The target is an inhibitor I9 domain-containing protein from Cryptococcus, or possibly one domain of it: MQINTRPLYALILLVTVSFLAYAYYHFPSTQLVVLDTMPEQNIIVQFKKTSSSDERQKAISELTSKGAKIVSDDHVDSKLMPFITVSYPKSDFSALENQFGGGSHNAINHLEADQEVRIQ

The starting binder is a nanobody, numbered sequentially along its chain: DVQLVESGGGLVQPGGSLRLSCAASESIIGIALLAWYRQGPGEQRELVAVILSDGGTVYADSVKGRFTISRDNAKNMVYLLMSNLRPEDTAVYYCNRGGRRPWGQGTQVTVSS

A model of the two together, with the target as the first chain:
């Protein structure tokens, strides 16, 4: 007499499928929420006119080490107004501004959020 | 995405005046930096005038006292009033938000010597 294991596999499959369905049901908005809560925005990083090119490059390295992505550095050495544009998570802007934006940094004058660009 | 379209260029005699216009396709209120650039023959594009969201302005030394940048948030317009024009002001003038692509077509200003 042999013991039939098909009912056990069927039960295991049912529990597994139910758990996966439960996970998908409870997680469908997570992808949308992540996209909505972690959008990046462009930030104008204005440098002090008195800062050197070396000081500006060091400041850029500090920003990128915090996760900022360089969008444009064409104006980093502008005599008129040195600045770069970086991309950074919108939700984290206040922390970045508190660290770099108060004027106490040797190279950075201030940071200002720019209107988000969704598609290029 | 905000599109910026330049207009108002033309041929003018030295000492003359022009007003360039920049029409935005959407509201400019949230834009931190708007600027006029110019590119002369065989030259790199250079920043000429900047207007910030708080109304602060910065000018290249070569144009200080002759050019005035302004923004009209209600009309979604940026302007460059150019006076006492010189032959070296001859260039294609561009309106842009801080060097961001894409660039517009620009508007040609030619100051005849």

All structures and effects on binding described here are computed, and none has been measured in a laboratory.

The first round makes the replacement S53L in CDR2, where the binder's Ser53 hydrogen-bonds to the target's Glu112. Predicted affinity increases. Leu53 rests against the same glutamate, while the binder's Arg100 loses contact with target Asn42. Covering the glutamate's carbon stem is probably worth more than an exposed hydrogen bond. This variant becomes the baseline.

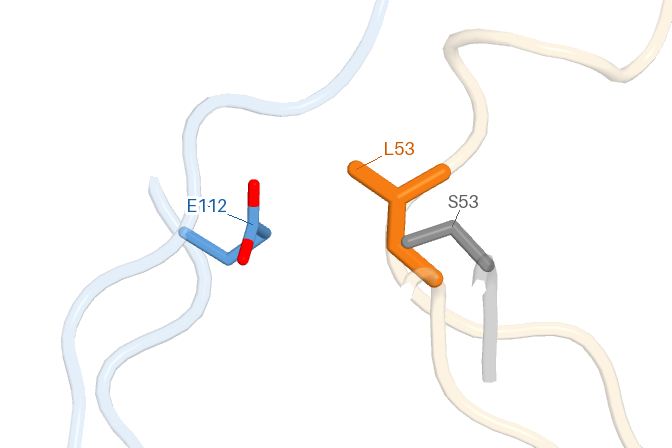
S53L beside target Glu112, with the old side chain gray, the new one orange and target residues blue. Here and below, any dashes link polar atoms that lie close in one sampled model; a bond that most other predictions lack is treated as absent in the text.

Next, R100A removes a CDR3 arginine that forms salt bridges with the target's Asp114 and Glu116. Predicted binding is reduced. Ala100 only grazes target Val71 and Ser72. The backbones of binder Gly98 and Gly99 gain hydrogen bonds to target Thr85 and Ser72, respectively, but Leu53 leaves the target's Glu112. Alanine seems too small to offer a useful substitute for the arginine's contacts.

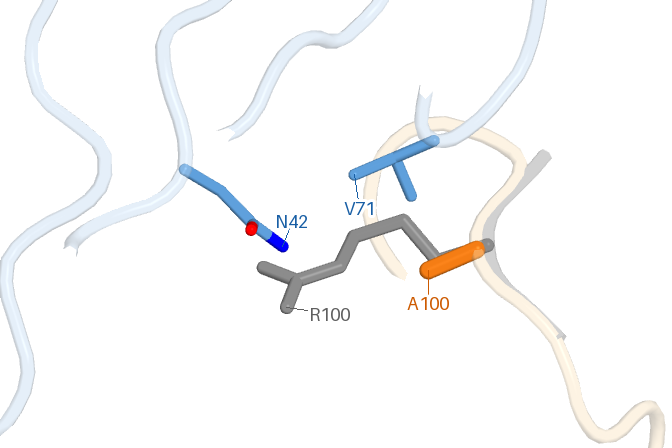
R100A near target Asn42 and Val71, with the old binder laid onto the new pose.

In CDR2, the binder's Val50 sits against the target's Leu80 and Met81, and V50Q makes it longer and polar. The variant is expected to be a much weaker binder. The model cannot place it reliably, so its contacts are unknown. A glutamine likely suits this greasy spot poorly in both size and chemistry.

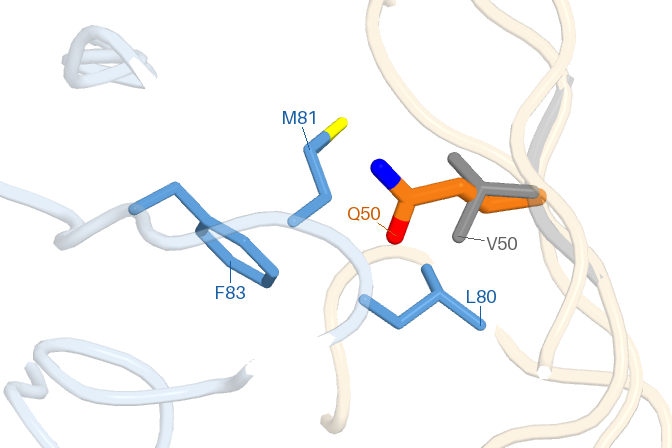
V50Q with target Leu80, Met81 and Phe83, the variant laid onto the earlier design's pose.

G99S adds a side chain to a CDR3 glycine that just brushes the target's His75. Predicted binding is essentially unchanged. Ser99 lies at the fringe of target Asn42, Ile44, Thr85 and Asp114. The binder's Gly98 gains a backbone hydrogen bond to target Thr85, while Arg100 loses its salt bridge to target Asp114. These shifts may cancel, and the baseline keeps glycine.

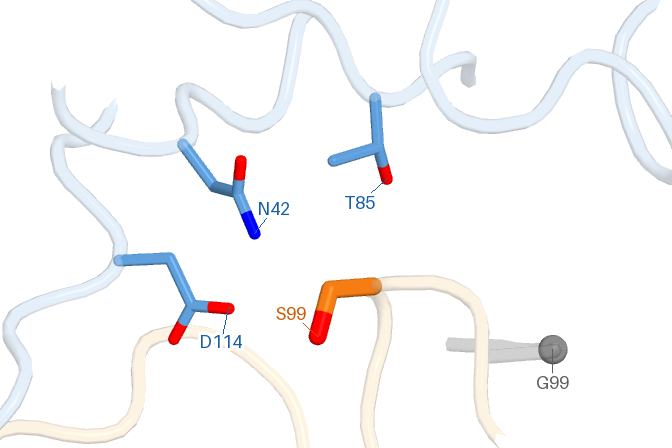
G99S near target Asn42, Thr85 and Asp114, with the old binder laid onto the new pose.

V50F puts an aromatic ring in place of the binder valine that meets target Leu80 and Met81. Predicted affinity decreases sharply, and again no dependable pose emerges. Since both a polar and a hydrophobic enlargement fare badly, the space probably fits only a compact side chain.

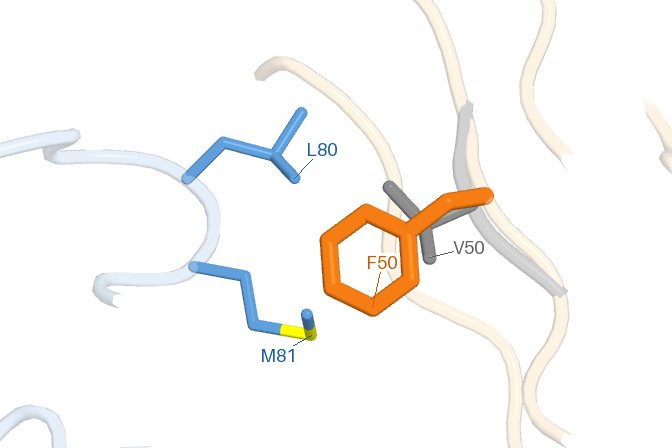
V50F with target Leu80 and Met81, the variant laid onto the earlier design's pose.

R100K keeps the positive charge of the binder arginine paired with target Asp114 and Glu116. The replacement is expected to hurt. Lys100 forms neither salt bridge and only skims target Asn42 and Val71. Binder Gly98 gains a backbone hydrogen bond to target Thr85, but Tyr37 loses its hydrogen bond to target His75 and Leu53 its contact with target Glu112. Charge alone apparently does not anchor this position.

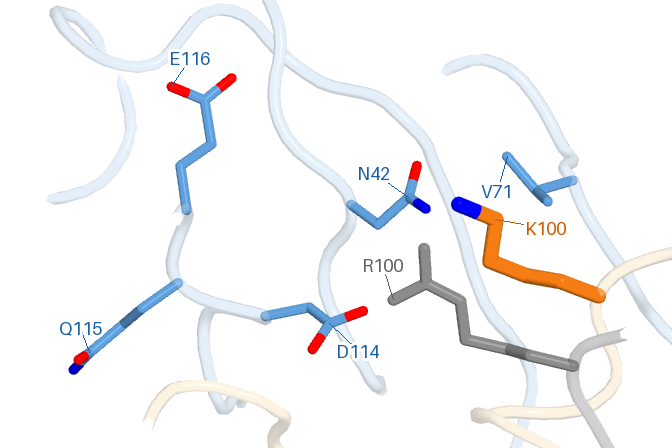
R100K among target Asn42, Val71, Asp114, Gln115 and Glu116.

With L53Y, the binder leucine lying against target Glu112 becomes a tyrosine. Predicted binding is reduced. Tyr53 makes only glancing contact with the glutamate, suggesting that a large, rigid ring cannot settle where leucine does.

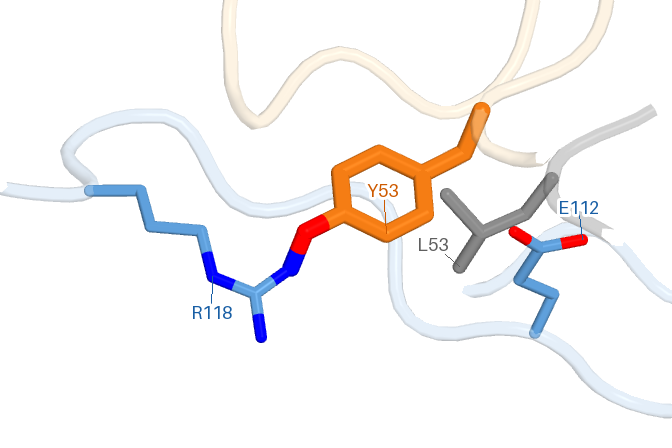
L53Y near target Glu112 and Arg118.

The neighboring CDR2 residue, Leu52, leans on the target's Met81, and the next round tries L52F. This is expected to be a weaker binder. Phe52 still meets the methionine, but the binder's Leu53 shifts from target Glu112 to Gln115. The extra bulk may push the loop out of its preferred seat.

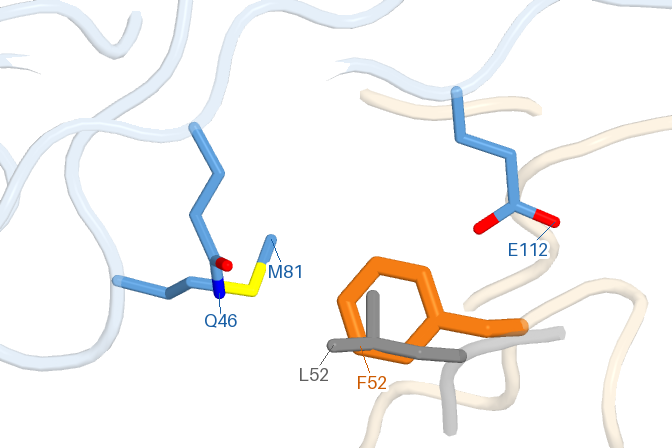
L52F with target Gln46, Met81 and Glu112.

R97D reverses the charge of a CDR3 arginine that forms a salt bridge with target Asp114 and hydrogen-bonds to the backbone of target Gln115. Predicted affinity decreases. Asp97 makes no lasting contact, binder Leu52 loses target Met81, and Leu53 picks up target Gln115. The likely cause is the loss of the arginine's interactions, since aspartate cannot pair with another acid.

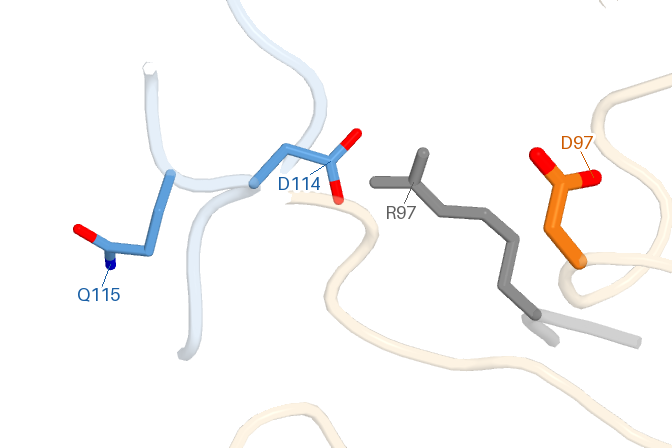
R97D near target Asp114 and Gln115.

In CDR1, S27E replaces a serine that makes a backbone hydrogen bond with the target's Gln115. Predicted binding is reduced. Glu27 has no consistent contact with the target. A negative charge may be unwelcome near this acidic stretch, or the loop may shift, but the contacts do not settle which.

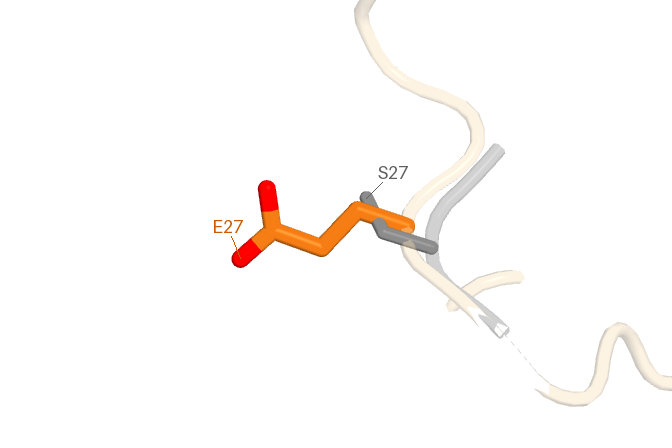
S27E, with no target residue close enough to be drawn.

V58A trims a CDR2 valine that touches the target's Leu80. Predicted binding is improved. Ala58 still reaches that leucine, and the binder's framework residue Leu47 gains contact with target His75. The smaller side chain may let this target loop nestle closer to the framework. The baseline now carries S53L/V58A.

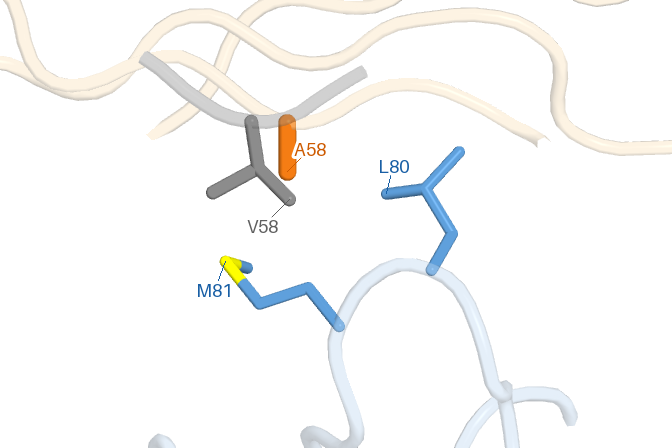
V58A beside target Leu80 and Met81.

R100L puts an uncharged, branched side chain in place of the binder arginine that bridges to target Asp114 and Glu116. Predicted affinity increases. Leu100 gives up the salt bridges and sits against Thr85 on a target strand. That snug contact, which neither alanine nor lysine made, plausibly outweighs ion pairs exposed to water. The baseline becomes S53L/V58A/R100L.

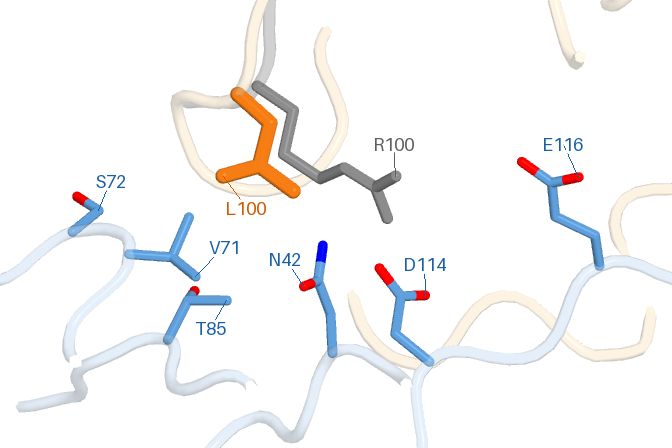
R100L among target Asn42, Val71, Ser72, Thr85, Asp114 and Glu116.

R97W exchanges the binder's Arg97, still paired with target Asp114, for a large aromatic residue. The result is expected to be a far weaker binder. Trp97 finds no stable partner on the target. As with aspartate, the salt bridge goes and nothing replaces it, and it may matter more now that position 100 is uncharged.

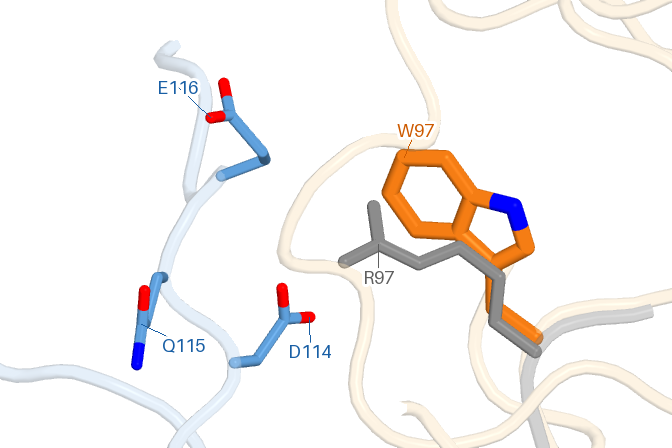
R97W near target Asp114, Gln115 and Glu116.

L52V shortens the binder leucine that rests on target Met81. The replacement is expected to hurt. Val52 keeps the contact, so there is no obvious explanation. Taken with the phenylalanine result, it suggests that leucine's size and shape fit best among the three.

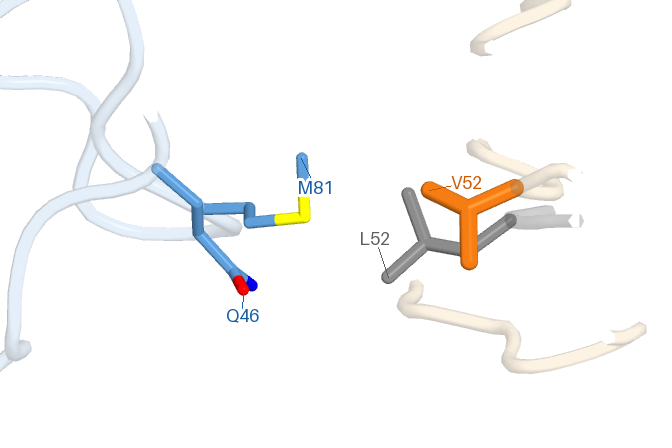
L52V with target Gln46 and Met81.

Y59F removes the hydroxyl from a CDR2 tyrosine that is only marginally in touch with target Leu80. Predicted binding is about the same. Phe59 is just as peripheral, so the hydroxyl probably contributes little. Tyrosine stays in the baseline.

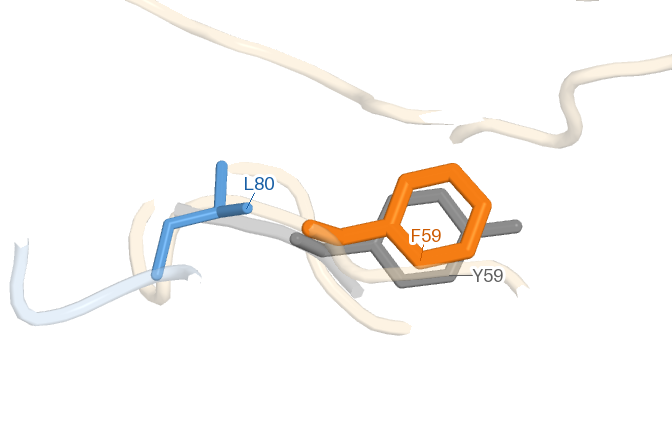
Y59F near target Leu80.

In CDR1, Gly30 shares a backbone-to-backbone hydrogen bond with the target's Gln115, and G30N gives it a side chain. Predicted affinity decreases greatly. Asn30 retains the bond and even adds contact with that glutamine, so the contacts do not account for the drop. The loop may need a conformation or a close approach that glycine allows more easily.

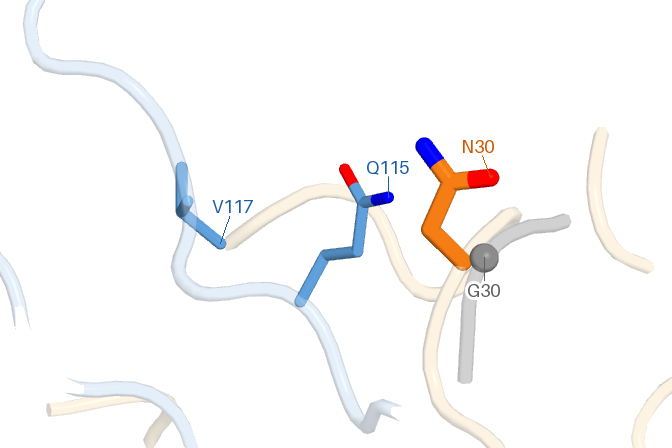
G30N beside target Gln115 and Val117.

L33A cuts back the CDR1 leucine that lies across the target's Ile44 and Phe83. Predicted binding is greatly reduced, and the model finds no trustworthy arrangement of the complex. Alanine probably leaves a gap over these hydrophobic strand residues, removing a main anchor.

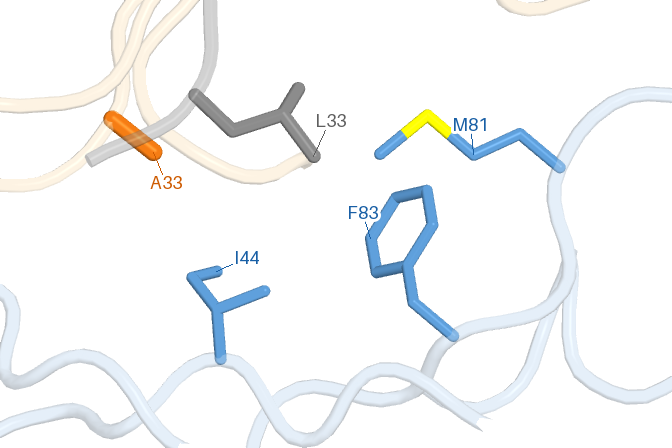
L33A with target Ile44, Met81 and Phe83.

The best design overall is S53L/V58A/R100L. It is expected to be a much stronger binder than the starting nanobody, although its modelled interface is only moderately certain. Its sequence is: DVQLVESGGGLVQPGGSLRLSCAASESIIGIALLAWYRQGPGEQRELVAVILLDGGTAYADSVKGRFTISRDNAKNMVYLLMSNLRPEDTAVYYCNRGGLRPWGQGTQVTVSS

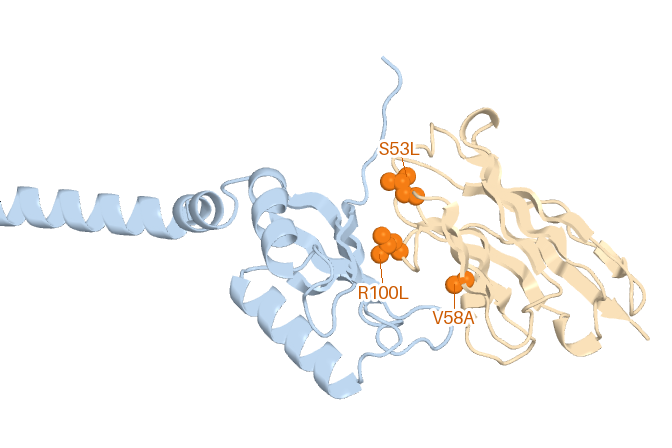
The final complex, with the target pale blue, the binder pale orange and the side chains that differ from the start as orange spheres.

On this target, the predictions favor closely fitted aliphatic side chains over the hydrophobic surface. Binder Leu33 covers target Ile44 and Phe83, the compact Val50 meets Leu80 and Met81, and Leu52 meets Met81. Against target Leu80, binder position 58 does better with alanine than valine. The framework residues Tyr37 and Leu47 engage target His75, though neither was varied.

Along the target's polar edge, the predictions favor keeping binder Arg97 for its salt bridge to Asp114 and Gly30 for its backbone pairing with Gln115. The untested Ala32 also lies here, against target Glu112 and Asp114. Polar target residues do not always call for polar partners: leucine is the preferred residue among those tried both at binder position 53, against Glu112, and at position 100, against Thr85.

The replacements predicted to cost the most are larger residues at binder position 50, alanine at 33, asparagine at 30 and tryptophan at 97. The predictions also argue against aromatic rings at 52 and 53, valine at 52, acids at 27 and 97, and alanine or lysine at 100, while Y59F and G99S make little difference.